# Mutating a minibinder against an MmcQ family protein

The target is an MmcQ family protein from the Terrabacteria group, or possibly one domain of it: MSIEKEVFKRCKIDFEKLLSYGFSNENGDYIYSKNIMNDNFRVDIIVTKDGRIAGTVLDLSLYEEYTNFRIESLVGEFVAKVREEFENILWDIKNSCTTTEYFLSGQANRISHLIIQKYDDKPEFLWKKYPGYGIYRNTSNEKWYALIMNISIGKISQGDYEVEIINVKLNEEKIKKLLKQKGFYQAYHMNKKNWISIILDNTLSDDEIMSYIEESHRFTEMTDR

The starting binder has 81 residues: DIDLDYVEERVEEKLKEKHGGKAKNGEAFYMPEAQEGNKVIYDVIFAADKKVLEYAVYVEVDDDSGDKDVKIKLYPLSEDQ

Computed backbone of the complex, before any changes:
Amino acid sequence: MSIEKEVFKRCKIDFEKLLSYGFSNENGDYIYSKNIMNDNFRVDIIVTKDGRIAGTVLDLSLYEEYTNFRIESLVGEFVAKVREEFENILWDIKNSCTTTEYFLSGQANRISHLIIQKYDDKPEFLWKKYPGYGIYRNTSNEKWYALIMNISIGKISQGDYEVEIINVKLNEEKIKKLLKQKGFYQAYHMNKKNWISIILDNTLSDDEIMSYIEESHRFTEMTDR
Amino acid sequence: DIDLDYVEERVEEKLKEKHGGKAKNGEAFYMPEAQEGNKVIYDVIFAADKKVLEYAVYVEVDDDSGDKDVKIKLYPLSEDQ
């Protein structure tokens, strides 16, 4: 994974903030330059119209691209310093010009924000094979109370498009009733006695989903025995 | 036909037994990787006591005299921490 991809994962570029930061708009592409290494090198950053970000490092004495900093096994003091200064520029842009988006859909990201507001909880991404699967733990007892996943809709219903779902923990009788309602499905790959899946496509309102998340969080505390 | 809900309950019981009392409130995620006849293979993530473990889980269901007998083998895919 490129340095740019690692730094800017799970965030969305705010193009108005790019201008305030010092980028120039060139036909919808945004360009920023900064000298590093005592003005011997120049970092050039481009953010494209579609929000992709890329950097290059130019050796100003040779007018040649310097690429050694992208080779992780190169560990000399000079290469490491170039890499560090390049990364620092990217992190500063990320911190100044982006918003965090942990998930793909609008509803999943709104729910993520509401969870931060309510519990100060961020999702944990535990699976290498499923990098979009974020779990939420009750910090008092480490129990899972929610899991947001991107899946093909055909795994729970009909169709072949991507959708996000949230698994929440509820009592067994409530789950049986909810499975009869639109937007609720048998727990996706979790224990079906106390887990249920809710589709995150605006079928239910954010407030309704948050009420189930809050109930799930309370459920983990009642079963902490 | 294999009752996957029943199988997953038996796998969860075996994981909790293997990890003892600290794992009694453990959480698991069951990804079916393969199914053939009376056999199922899962990739299972098991989280308990601040540990996250991954298993390849091989299940064989004995349907000779009822559908209640399952043979479960757990193969760790990560170090126990």

The target site combines strand residues, including I135, R137, L147, M149, K169 and W195, with loops around W127, W144 and H189. Binder F29 sits among aromatic and nonpolar side chains, Y30 pairs its backbone with target H189, and E27 forms a salt bridge with target K169. Throughout, residues numbered above 100 belong to the target and the others to the binder.

All structures and outcomes here are predictions from a modeled interface, not measurements. Each design is made from the best one so far, called the baseline, and compared with it.

## E27H+A28S+Y30G

Binder loop residue E27 rests against target W144 and pairs with K169. In the first strand, A28 grazes H189 and M190, and Y30 hydrogen-bonds to H189. What happens when they become histidine, serine and glycine?

The combination is predicted to be harmful, and the binder cannot be placed reliably. Losing the negative charge and loosening the strand with glycine are both plausible causes.

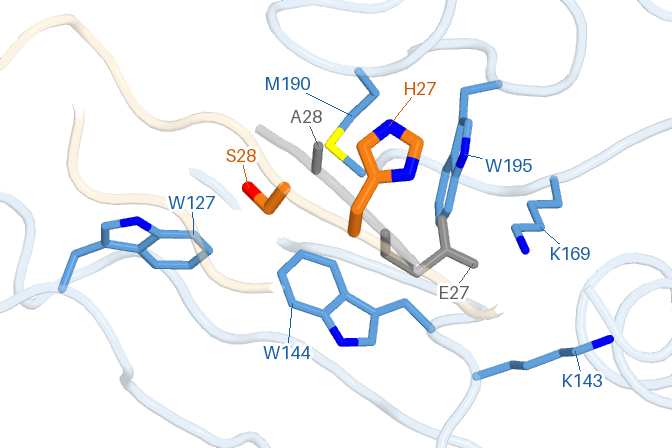
E27H and A28S appear near target W144, K169 and M190, with old side chains gray, new ones orange and target residues blue. Here and below, any dashes link polar atoms that lie close in one sampled model; only those that persist from model to model count as bonds in the text.

## E27F+F29N

Binder F29 contacts target W127, Y133, L147, M149, Y188, H189 and M190. What if it becomes asparagine while E27, the partner of K169, becomes phenylalanine?

These mutations are predicted to be harmful, and no dependable binding arrangement emerges. A small polar amide probably suits this hydrophobic pocket poorly, though removing the salt bridge could also be responsible.

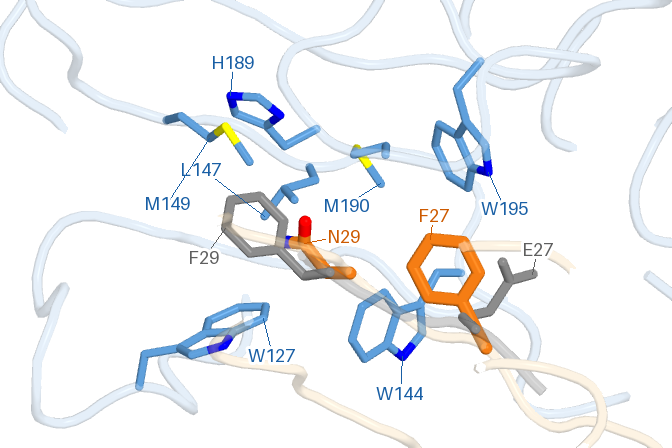
F29N and E27F are shown with target W127, W144, L147 and M149.

## Y30I+S65D

Binder Y30 holds target H189 through its backbone, while loop residue S65 has no regular partner on the target. How do isoleucine and aspartate fare there?

They are predicted to be harmless, with no real gain, so the baseline stays. I30 keeps the same hydrogen bonds, which suggests that the pairing does not require tyrosine's ring.

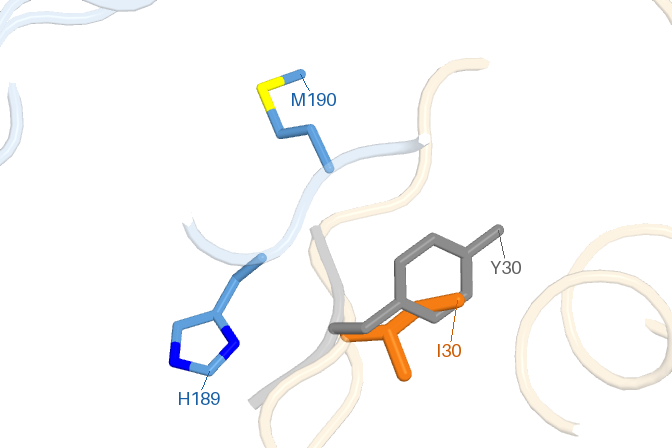
Y30I is shown beside target H189 and M190.

## E27D+V52I

Binder E27 meets target W144 and K169, and V52 in the third strand touches L126. What comes of shortening the acid and enlarging valine to isoleucine?

The pair is predicted to be very helpful and becomes the baseline. D27 retains both contacts and adds a hydrogen bond to the W144 backbone, while I52 reaches W144 as well as L126. Elsewhere, binder E12 gains contact with N191 and I45 with L126, while N25 leaves K143. A closer fit around W144 may explain the gain, but neither mutation is tested alone.

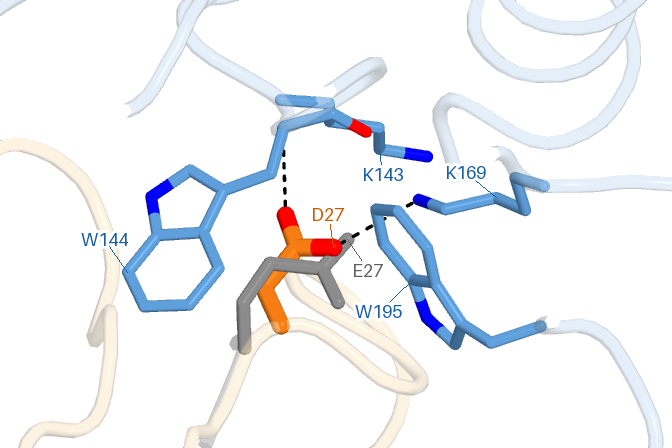
E27D is shown with target K143, W144, K169 and W195.

## I45Y+Q81N

In the binder's second strand, I45 lies against target L126, W127 and W144, whereas terminal Q81 makes no lasting contact. What do tyrosine and asparagine do in their places?

The predicted effect is harmful. Of those three partners Y45 keeps only W127, and although binder M31 gains H189, the hydrogen bonds from E8 to H189 and E12 to N191 disappear. The larger ring may fit poorly in this particular baseline.

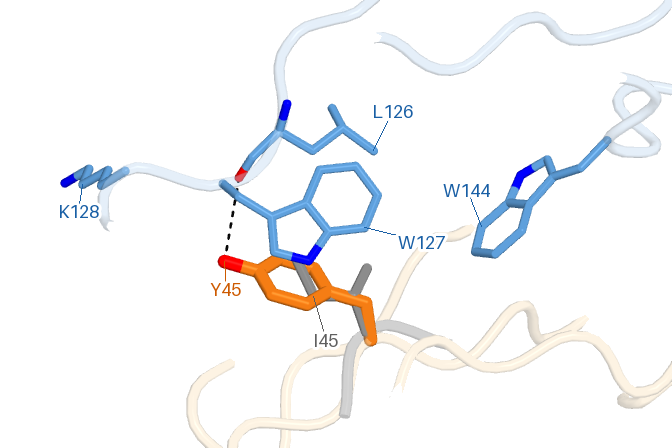
I45Y is shown among target L126, W127, K128 and W144.

## K22R+D27N+A28K

Binder loop residue K22 has no stable contact, D27 engages target W144 and K169, and A28 brushes W144, H189 and M190. What follows from arginine, asparagine and lysine at these positions?

This design is predicted to be very harmful, and its placement is uncertain. Neutralizing D27 and adding a positive neighbor probably works against target K169, though the effects cannot be separated.

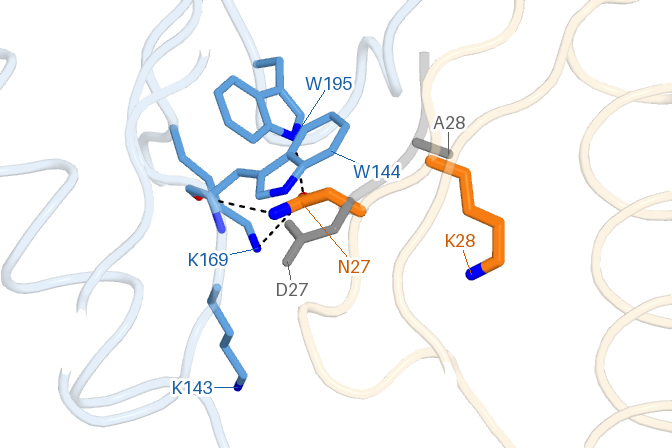
D27N and A28K are shown near target K143, W144 and K169.

## Y30F+A47N

Binder Y30 pairs with target H189, and A47 in the second strand touches W144. What if the tyrosine loses its hydroxyl and the alanine grows into asparagine?

Together they are predicted to be harmful. F30 preserves the backbone pairing, and N47 keeps W144 while adding hydrogen bonds to R137 and the E142 backbone. However, binder E8 loses its bond to H189, and packing of E12 with N191 and I45 with L126 lapses. The new bonds may not repay these losses.

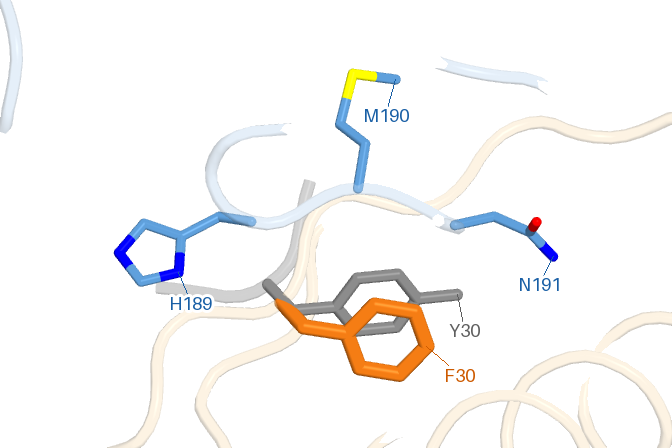
Y30F is shown with target H189, M190 and N191.

## N25D+I45Y+D49G

In the binder's loops, N25 skims target K169 and D49 lacks a consistent partner. What results if they become aspartate and glycine while I45, against L126, W127 and W144, becomes tyrosine?

The set is predicted to be harmless but no improvement, and it is not kept. Y45 retains only W127, D25 meets K143, and the backbones of G49 and K50 bond to R137. Those gains may offset contacts lost by Y45 and by helix residues D5, E8 and E12.

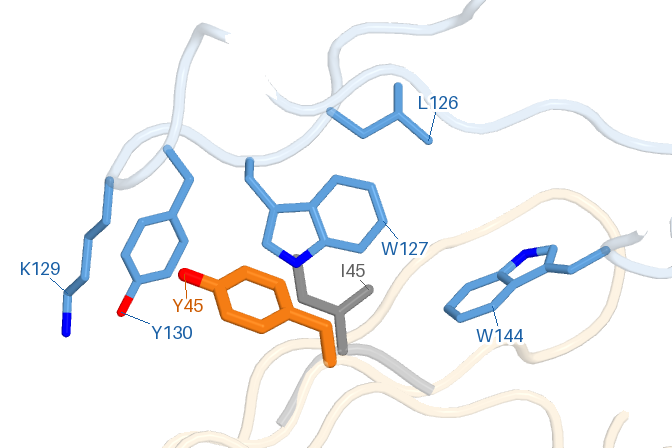
I45Y is shown with target L126, W127, Y130 and W144.

## N25D+Y30F

Binder N25 lightly touches target K169, and Y30 bonds to H189. How does aspartate at 25 combine with phenylalanine at 30?

The prediction is that this is very harmful. D25 gains a salt bridge to K143 and F30 keeps the pairing, but F29 loses Y188, and E8 and E12 lose contacts too. Both designs containing Y30F fare worse, which casts suspicion on it, yet the contacts do not explain so large a drop.

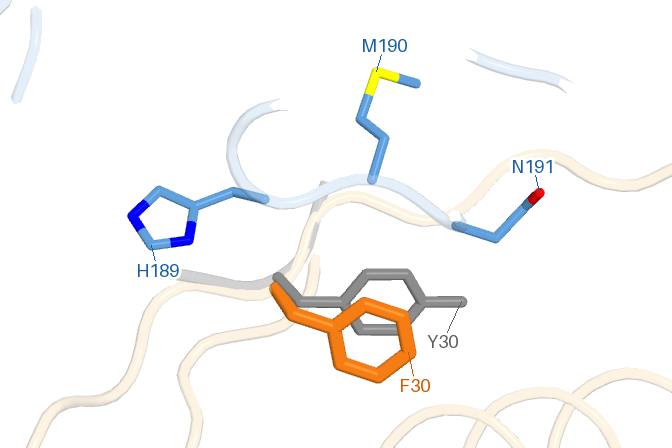
Y30F is shown next to target H189, M190 and N191.

## E33V+A47G

Binder E33, in the first strand, forms a salt bridge with target K129, and A47 leans on W144. What is the effect of valine at 33 and glycine at 47?

It is predicted to be helpful, and both mutations join the baseline. V33 has no persistent contact, and G47 only grazes W144. The contacts leave this gain unexplained, although removing a methyl group might give W144 more room.

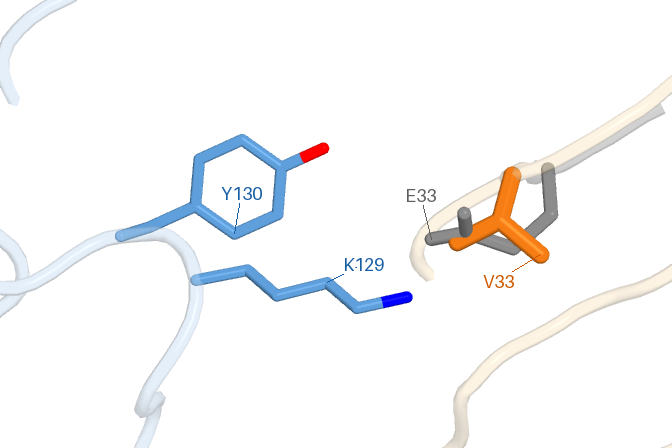
E33V is shown with target K129 and Y130.

## D27W+G47I+I52D

Binder D27 engages target W144 and K169, G47 just reaches W144, and I52 now contacts L126, R137 and W144. What if they become tryptophan, isoleucine and aspartate?

These changes are predicted to be very harmful, leaving no trustworthy model of the complex. Likely reasons include crowding around W144, loss of the salt bridge, and a charge where nonpolar packing used to be.

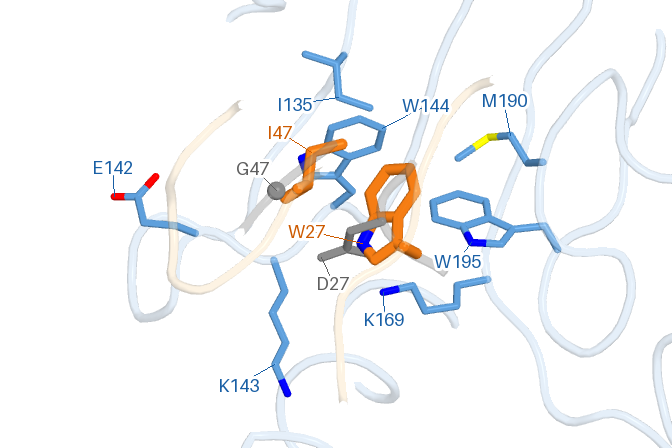
D27W and G47I, overlaid on the baseline's pose, are shown with target I135, E142, W144 and K169.

## L4Q+M31I

Helix residue L4 of the binder brushes target H189, while M31 in the first strand lies against Y130 and Y133. How do glutamine and isoleucine compare?

They are predicted to be very harmful. Q4 has no lasting contact, and I31 keeps Y130 but trades Y133 for W127. Binder F29 gains W144, while hydrogen bonds from E8 to H189 and G26 to W195 vanish. Branched isoleucine may seat the strand differently from flexible methionine, but L4Q could also contribute.

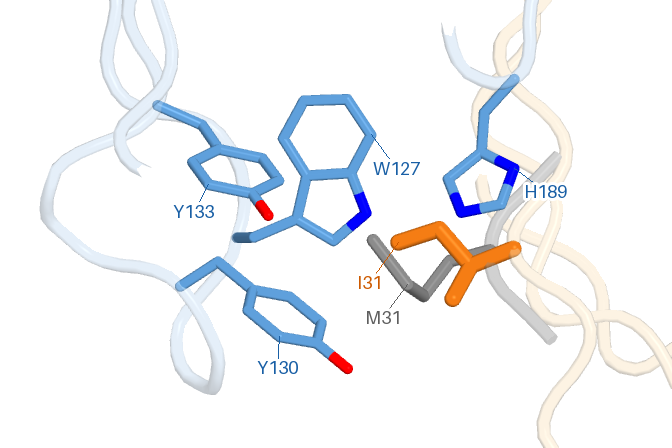
M31I is shown among target W127, Y130, Y133 and H189.

## G26A+D27E

The backbone of binder G26 bonds to target W195, and neighboring D27 holds W144 and K169. What happens when each loop residue gains a carbon?

The result is predicted to be very harmful. A26 loses the W195 bond, and E27 keeps its packing and salt bridge but loses the bond to the W144 backbone. This loop seems to depend on precise geometry as well as charge.

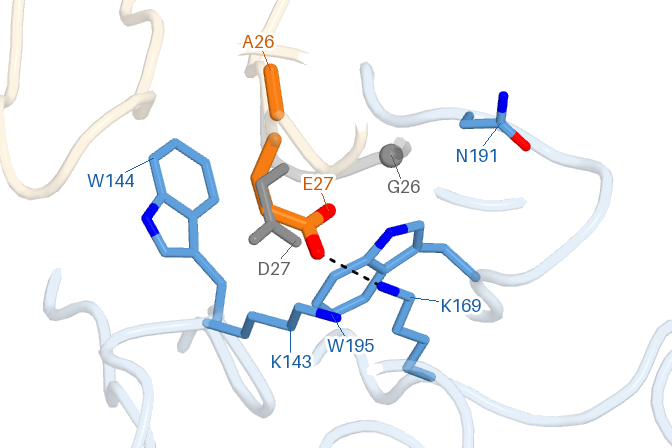
G26A and D27E are shown with target W144, K169 and W195.

## D27Y+I45P

Binder D27 bonds with target W144 and K169, while I45 contacts L126, W127 and W144. What do tyrosine at 27 and proline at 45 bring?

A very harmful effect is predicted, with no reliable placement of the binder. Tyrosine removes the charge, and proline, lacking a backbone NH, may disrupt the second strand.

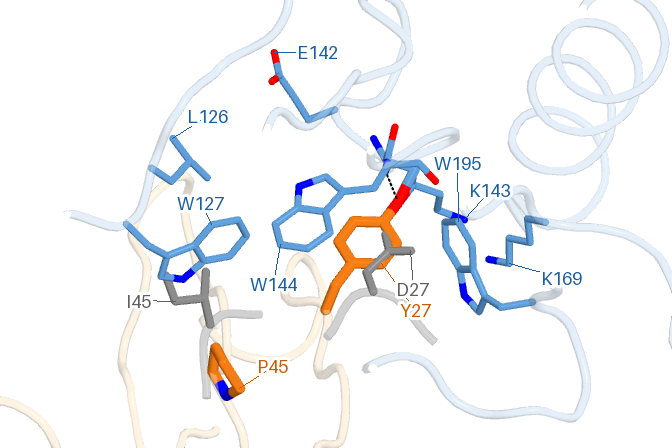
D27Y and I45P are shown with target L126, W127, W144 and K169.

## N25D+I45Y+D49G

Binder N25 still skims target K169, I45 meets L126, W127 and W144, and D49 has no regular partner. How do these three mutations fare on a baseline carrying V33 and G47?

Here they are predicted to be helpful and are kept. Y45 lies against W127 and Y130, while D25 and G49 only graze K169 and E142, respectively. Binder K24 bonds to the N141 backbone, M31 meets H189, and D43 meets K129. Meanwhile, E8 and E12 lose hydrogen bonds and I52 leaves L126. Since the same set is neutral on the earlier baseline, E33V+A47G may permit a fit that better accommodates the ring.

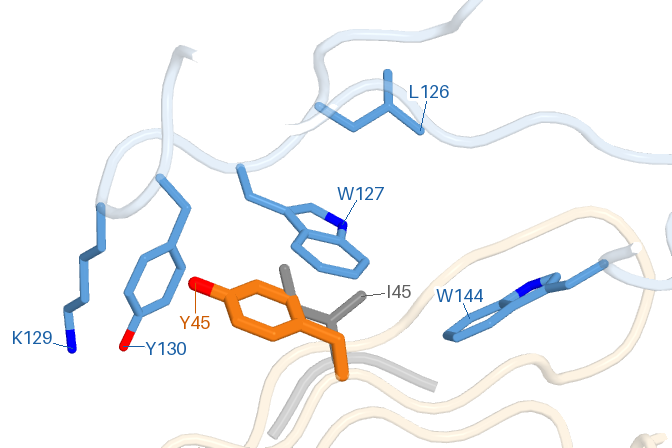
I45Y is shown with target L126, W127, K129, Y130 and W144.

## N25D+E27D+E33V+I45Y+A47G+D49G+V52I

The best design overall carries these seven mutations. Together they are predicted to be very helpful relative to the start, and the interface is modeled with confidence.

Its sequence is: DIDLDYVEERVEEKLKEKHGGKAKDGDAFYMPVAQEGNKVIYDVYFGAGKKILEYAVYVEVDDDSGDKDVKIKLYPLSEDQ

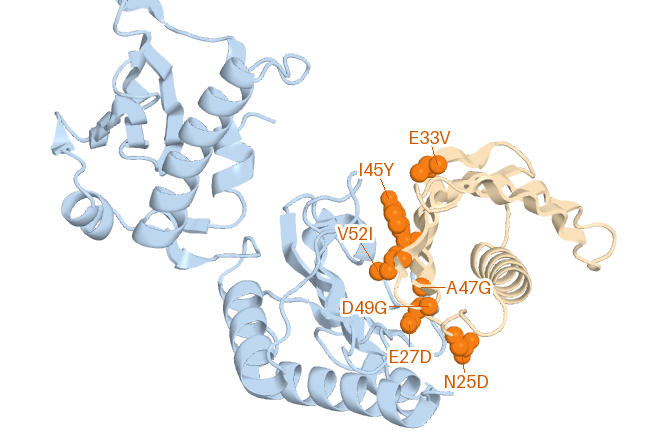
The final complex shows the target in pale blue and the binder in pale orange, with side chains that differ from the start as orange spheres.

## What does this target want from a binder?

The predictions favor a large hydrophobic side chain at binder position 29, here phenylalanine, in the pocket around target W127, Y133, L147 and M149. Next to it, position 30 supplies backbone pairing with H189, for which tyrosine or isoleucine serves, and methionine at 31 rests against Y130. In the preceding loop, they favor glycine at 26 for the bond to W195 and aspartate at 27 to reach both K169 and the W144 backbone.

Isoleucine at 52 and a very small residue at 47 suit the surface around target W144. Tyrosine at 45 can lie against W127 and Y130, but is favored only alongside the other retained mutations.

The predictions argue against removing the charge at 27, enlarging 26 and 27, making 29 or 52 polar, and putting bulk at 47. Y30G, Y30F, M31I and I45P also appear only in poorer designs. Each warning rests on combined mutations, and an added hydrogen bond or salt bridge does not by itself ensure stronger predicted binding.